Researcher: What chemical problem does this site on Flowering-promoting factor 1-like protein 1, from rosids, pose for an 88-residue minibinder?

The target sequence is: MITRILHYYGGSQQQRMRRKILLHLPTNEVVSSYGSLEKILKGLGWERYYSDADHLLQFHKRTSIDLISLPRDFSKFNSIHMYDIVVKNPNVFHVRDM

The starting binder is: MSEKEIEKIIKKLIKAKKEAEKAAEKILKGGSGGAAELIARIDDVITAATKLYTILEIFFPDEMPDQITFLQLFIPRLEYIKHLLKKQ

Predicted structure:
Amino acid sequence: MITRILHYYGGSQQQRMRRKILLHLPTNEVVSSYGSLEKILKGLGWERYYSDADHLLQFHKRTSIDLISLPRDFSKFNSIHMYDIVVKNPNVFHVRDM
Amino acid sequence: MSEKEIEKIIKKLIKAKKEAEKAAEKILKGGSGGAAELIARIDDVITAATKLYTILEIFFPDEMPDQITFLQLFIPRLEYIKHLLKKQ
Repeated sequence: MITRILHYYGGSQQQRMRRKILLHLPTNEVVSSYGSLEKILKGLGWERYYSDADHLLQFHKRTSIDLISLPRDFSKFNSIHMYDIVVKNPNVFHVRDM
Repeated sequence: MSEKEIEKIIKKLIKAKKEAEKAAEKILKGGSGGAAELIARIDDVITAATKLYTILEIFFPDEMPDQITFLQLFIPRLEYIKHLLKKQ
């Protein structure tokens, strides 16, 4: 069962794949900090959302039900967070190999 | 932690998610006064998802990092949807 849970939820992916980066398409710049990401997201209409989850950096958009939730510790920012950002901002970001 | 106990939690999560989807559909079909039921069904999902998250983080932190990260995104999203529903 545990092995099947691992397999079912993506246990076959290579953990040693190259690190991913988040690219901002309009400027062709790599998003290398939360400071730059926050600036970009605010320009897209996102606002900081403050909740009881103090370990998260969160943004919401009053025009939708979408929430972006990121780990405050940037070292934990990974490709899953990047793809979530891509999906929630069509045609603005791209995830690629480093 | 037994595999059957984890399977039960996953089944509860799947069931709770389906029930929340049904409650959401009722509202979209023009049903009035369904927000309280939807909030309750979302609470059931959060309870099951939080339990699964806790078990995975304690017992399988290195084995299931993607699943843990998904739950870390999923649970706050549900809390936020509840917040929006309570403002109506």

Modeller: The site mixes hydrophobic side chains, such as the target's L56, I65, L67 and I80, with histidines and the charged D66, D84 and K88. Much of it lies in loops. A binder has to cover the greasy patches without stranding polar groups that would otherwise bond to water. All structures and outcomes here are predictions, with no binding measurements behind them. Each variant is compared with the parent sequence, meaning the best design so far.

Researcher: What happens with E to L at position 3 and D to S at position 66?

Modeller: The variant ranks worse. Binder E3, in helix 1, has no lasting target contact, while D66, in helix 3, rests against target I80. Shortening the latter may cost packing, but the variant cannot be placed reliably, and neither substitution is tested alone.

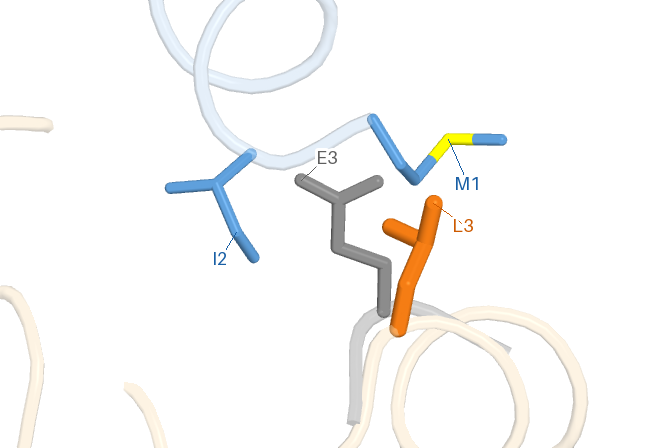
E to L at position 3 with target M1 and I2, showing the old side chain in gray, the new in orange and target residues in blue. Only one of the repeated predictions is pictured each time, with dashes for its possible hydrogen bonds; the description keeps to bonds found in a majority of the models.

Researcher: And D to E at position 62 with P to Q at position 76?

Modeller: This ranks better and becomes the parent sequence. Loop position 62 makes no steady contact either way. In helix 3, P76 touches target L56; Q76 keeps that, reaches target S69 and hydrogen-bonds to target Q58. The binder shifts, its T69 gaining a hydrogen bond to target N78 and contact with target H81. Glutamine plausibly helps by offering an amide and suiting a helix better than proline, though its effect is not isolated.

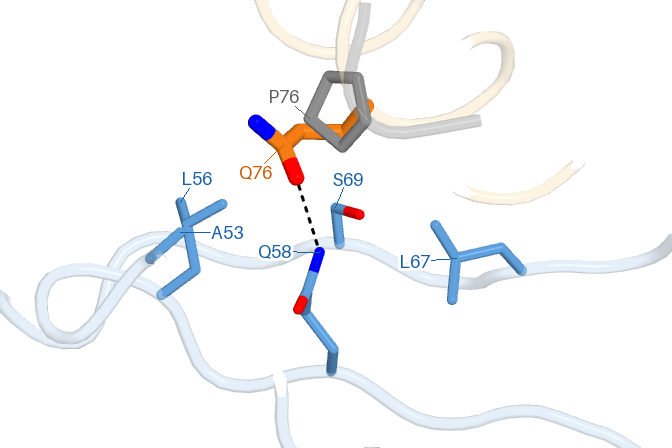
P to Q at position 76, with target L56, Q58 and S69.

Researcher: What about Q to V at position 72 and L to Y at position 73?

Modeller: Together they are predicted to destabilize the complex greatly. In the parent's helix 3, Q72 only grazes the target, but L73 nestles among target S69, H81 and D84. Tyrosine may be too bulky there, although no dependable binding geometry emerges to show it.

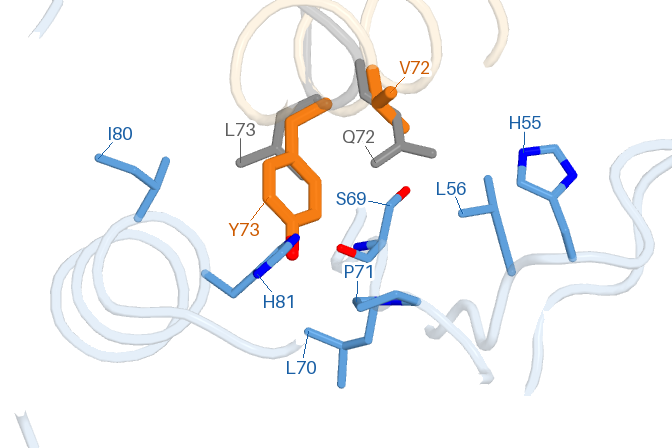
Q to V at position 72 and L to Y at position 73, with target H55, S69 and H81.

Researcher: How do L to F at position 52 and Y to H at position 80 fare?

Modeller: They rank far worse, leaving the binder's placement uncertain. Binder L52, in helix 2, merely brushes target L6. Binder Y80, in helix 3, lies against target Y49, H60, I65 and L67 and hydrogen-bonds to that H60. A smaller histidine probably cannot span this patch.

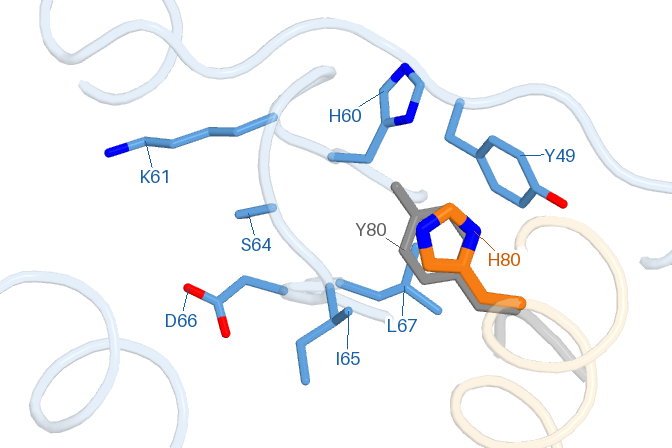
Y to H at position 80, with target Y49, H60, I65 and L67.

Researcher: What comes of E to V at position 7 and R to Q at position 77?

Modeller: The pair ranks far better and is carried forward. Binder V7 gives up the contact E7 makes with target M1. In helix 3, R77 holds a positive charge near target K88, whereas neutral Q77 hydrogen-bonds to that lysine and to the backbone of target I65 and L67. Binder Q77 and Y80 both meet target D66, while Q76 leaves target S69. Trading repulsion for an amide that both donates and accepts hydrogen bonds is the likely gain, though valine may contribute.

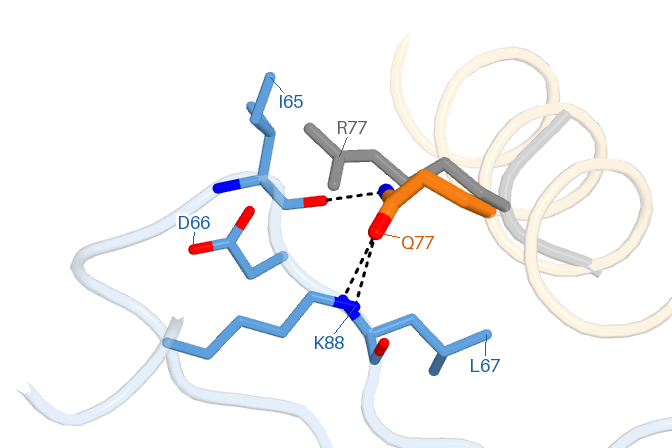
R to Q at position 77, with target I65, D66, L67 and K88.

Researcher: Take T to L at position 69, Q to H at position 77 and H to F at position 83.

Modeller: That variant ranks far worse, and the binder moves. Its L69 still touches target I80 and H81 but lacks the hydroxyl for target N78. Its H77 bonds to target Y9 and the I65 backbone, losing the bonds to target K88 and L67. Either ring at position 83, in helix 3, meets target Y49. The lost hydrogen bonds may explain the drop.

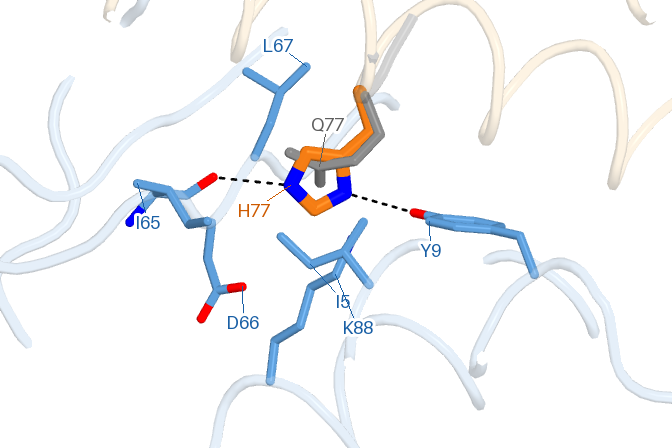
Q to H at position 77, with target Y9, I65, L67 and K88.

Researcher: And Q to S at position 72, Q to N at position 77 and H to Y at position 83?

Modeller: These rank worse. Binder S72 loses a faint contact, Y83 stays on target Y49, and N77 keeps glutamine's hydrogen-bond partners while leaning on target L67 instead of D66. The shorter amide may fit less comfortably, but the contacts give no clear cause.

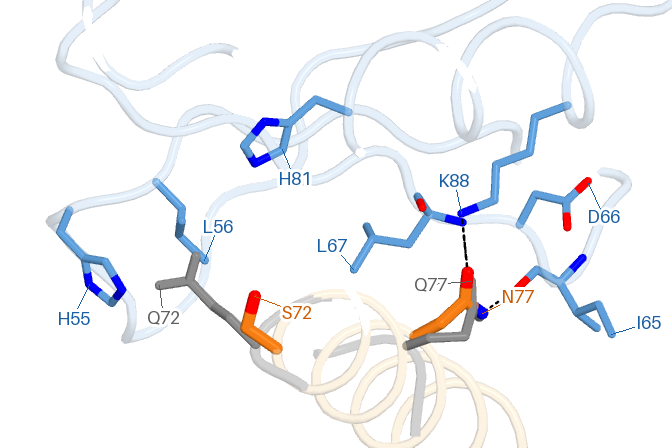
Q to S at position 72 and Q to N at position 77, with target H55, L67 and K88.

Researcher: What about Q to E at position 72 with H to Y at position 83?

Modeller: The ranking is essentially unchanged, so the parent sequence stays. Binder E72 gains a hydrogen bond to target H55, and Y83 covers target Y49 as histidine does. The new bond may only repay the cost of taking water from the carboxylate.

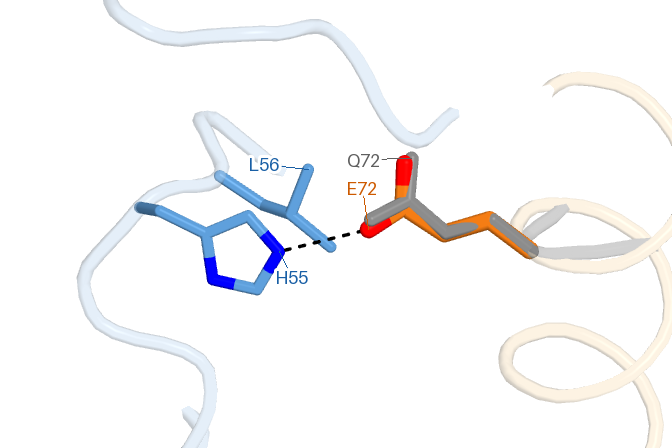
Q to E at position 72, with target H55 and L56.

Researcher: Consider Q to N at position 72, Y to S at position 80 and I to M at position 81.

Modeller: The combination is predicted to destabilize the complex severely, and yields no trustworthy arrangement. Binder Q72 and I81 only skim the target in the parent sequence, so suspicion falls on position 80, where serine keeps a hydroxyl but loses the ring and its reach.

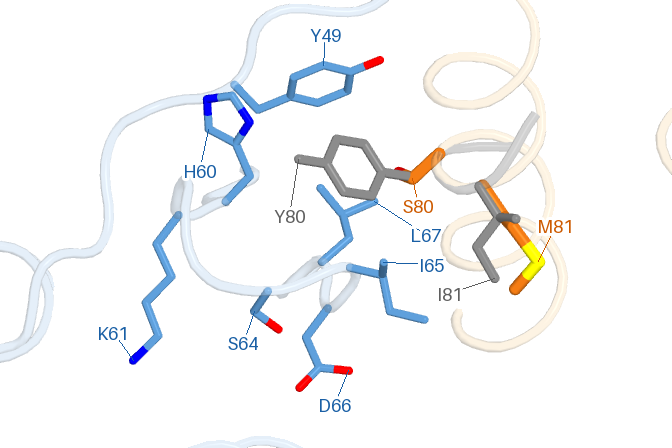
Y to S at position 80 and I to M at position 81, with target Y49, H60 and I65.

Researcher: How about L to N at position 73 and H to M at position 83?

Modeller: This one ranks worse. Binder M83 retains contact with target Y49. As the binder shifts, N73 bonds to the backbone of target S69 but forfeits leucine's packing against target S69, I80, H81 and D84. The polar bond seems a poor exchange for that fit.

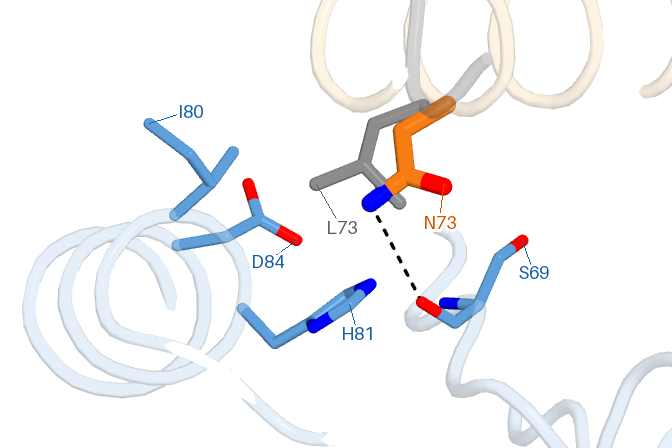
L to N at position 73, with target S69, I80, H81 and D84.

Researcher: And Q to N at position 76 with I to Q at position 81?

Modeller: They are predicted to destabilize the complex. The binder repositions, and N76 touches target S69 instead of reaching target L56 and Q58. Position 81 grazes target I65 with either residue. Asparagine, one carbon shorter, probably lacks the necessary reach.

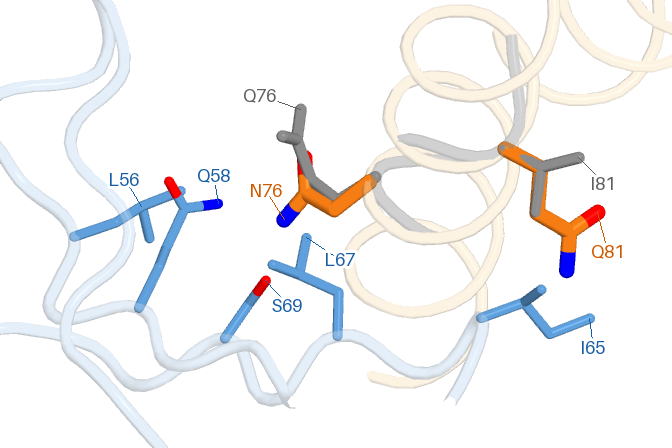
Q to N at position 76 and I to Q at position 81, with target L56, Q58, I65 and S69.

Researcher: What follows from D to P at position 66 and L to K at position 73?

Modeller: The variant ranks far worse, with no credible docking. Proline could disturb helix 3 where it meets target I80. Lysine would put a charge into leucine's snug position, a cost that nearby target D84 may not offset.

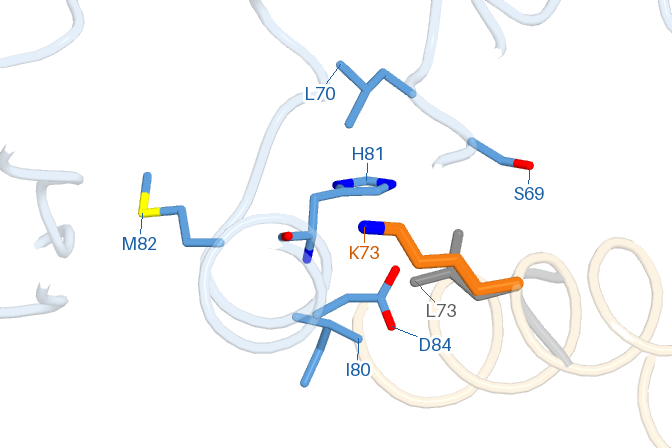
L to K at position 73, with target S69, I80, H81 and D84.

Researcher: What about L to N at position 73 with Q to R at position 77?

Modeller: A large destabilization is predicted, and the new contacts are unresolved. The pair presumably sacrifices both leucine's packing and glutamine's hydrogen bonds, while restoring a positive charge beside target K88.

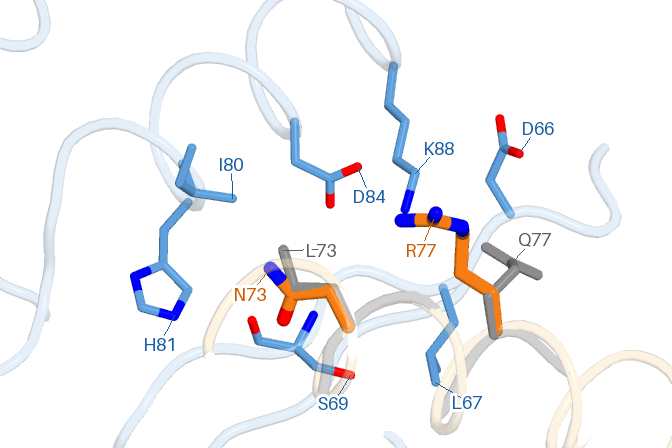
L to N at position 73 and Q to R at position 77, with target S69, D84 and K88.

Researcher: Take F to N at position 70, L to A at position 73 and Q to M at position 76.

Modeller: It ranks far worse and has no reliable bound structure. Binder F70, in helix 3, hardly meets target I80, though it might support the binder's fold. Alanine probably leaves a gap where leucine sits, and methionine lacks the amide that bonds to target Q58.

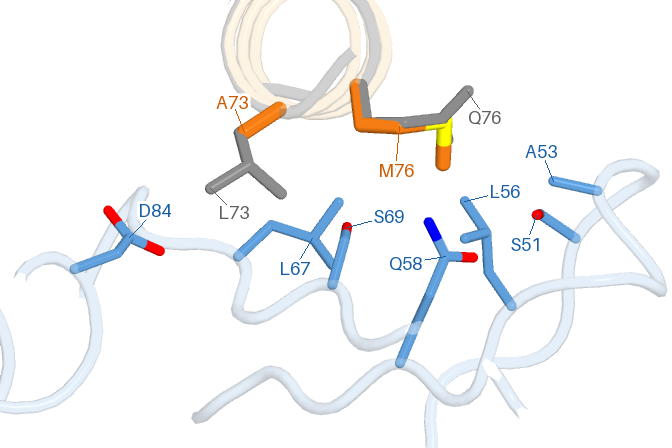
L to A at position 73 and Q to M at position 76, with target L56, Q58, S69 and D84.

Researcher: How do D to E at position 66 and Y to H at position 80 compare?

Modeller: They rank worse. Binder E66 still rests on target I80. H80 in the binder keeps target Y49 and L67 but loses target H60, I65 and D66, including the hydrogen bond, and binder H83 slips off target Y49. This suggests that tyrosine's length and hydroxyl matter beyond simply supplying a ring.

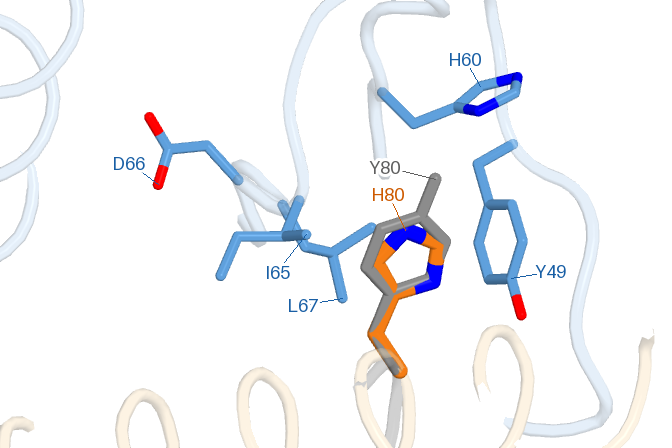
Y to H at position 80, with target Y49, H60, I65, D66 and L67.

Researcher: And L to F at position 73 with Q to N at position 77?

Modeller: This variant ranks far worse, with its position on the target unsettled. Binder N77 preserves the hydrogen bonds in an earlier variant with a milder loss, so phenylalanine is the stronger suspect. Its rigid ring may not fit between target S69, H81 and D84.

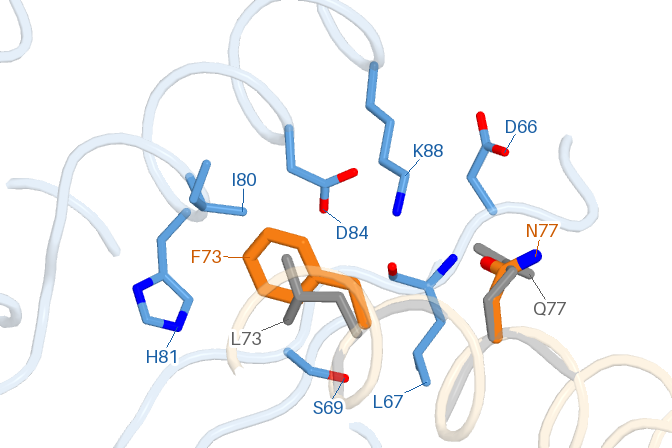
L to F at position 73 and Q to N at position 77, with target S69, H81, D84 and K88.

Researcher: What about E to R at position 25, R to W at position 41 and Q to E at position 72?

Modeller: They are predicted to stabilize the complex and enter the parent sequence. In helix 1, R25 and E21 newly touch target I65. Position 41, in helix 2, has no lasting contact before or after. Binder E72 bonds to target H55, while T69 loses its bond to target N78. Since E72 brings no net gain earlier alongside Y83, the added packing may matter, but no substitution can take sole credit.

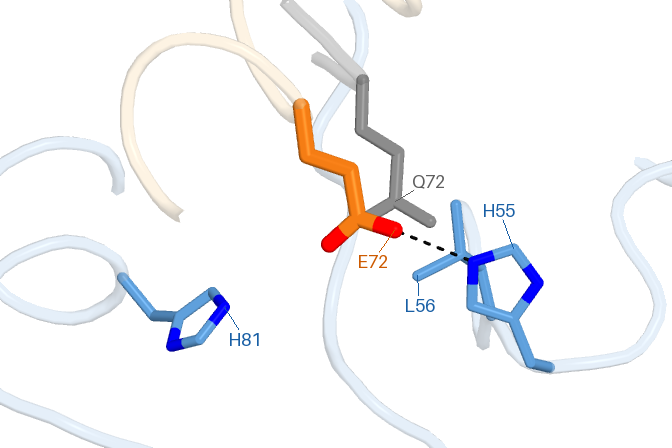
Q to E at position 72, with target H55, L56 and H81.

Researcher: And R to E at position 25, F to Y at position 70 and E to D at position 72?

Modeller: The variant ranks about level, and the parent sequence is retained. Binder E25 also touches target I65, Y70 skims target I80 as phenylalanine does, and D72 keeps the bond to target H55. These positions appear tolerant, and the contact at position 25 apparently needs no positive charge.

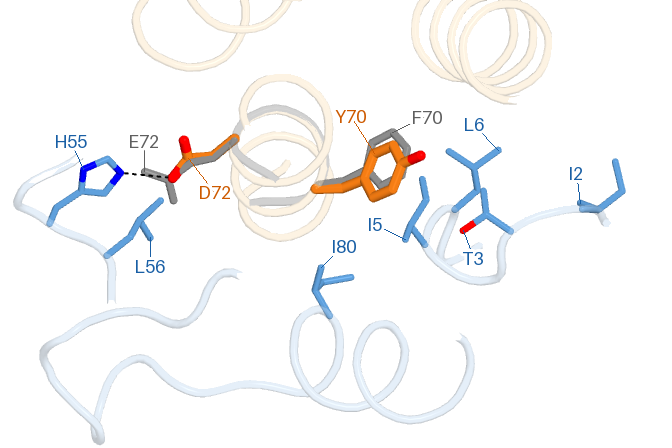
F to Y at position 70 and E to D at position 72, with target H55, L56 and I80.

Researcher: Which design comes out best overall?

Modeller: The binder carrying V7, R25, W41, E62, E72, Q76 and Q77. It ranks far better than the start, and its interface is predicted with confidence.

Its sequence is: MSEKEIVKIIKKLIKAKKEAEKAARKILKGGSGGAAELIAWIDDVITAATKLYTILEIFFPEEMPDQITFLELFIQQLEYIKHLLKKQ

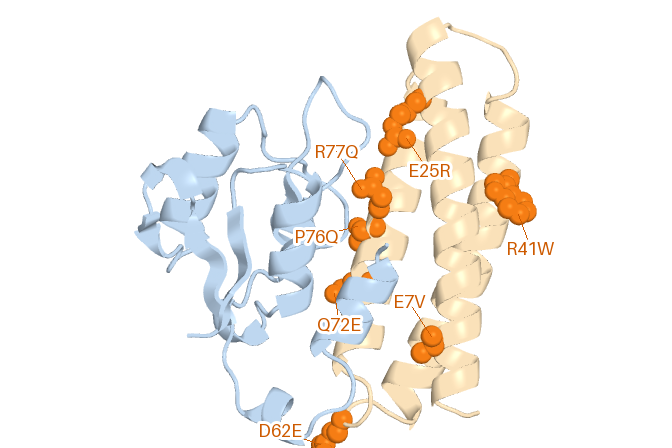
The whole final complex, with the target pale blue, the binder pale orange and side chains that differ from the start as orange spheres.

Researcher: So what does this target want from a binder?

Modeller: The predictions favor an interface carried by helix 3, chiefly positions 73, 76, 77 and 80, although these roles are inferred from combined substitutions. They favor leucine at 73 against target S69, H81 and D84, and tyrosine at 80 to span the loop residues and bond to target H60. Glutamine suits 76, reaching target Q58, and 77, linking target K88 with the backbone of target I65 and L67.

The edges look more forgiving. Either acidic residue at binder position 72 bonds to target H55, and several side chains at 83 can meet target Y49. Helix 1 adds packing against target I2, L6 and I65.

The predictions argue against aromatic, tiny, polar or charged replacements at binder position 73, proline at 76, arginine or histidine at 77, shorter amides at 76 or 77, and smaller residues at 80. They favor closely fitted packing beside neutral amides long enough to reach their partners.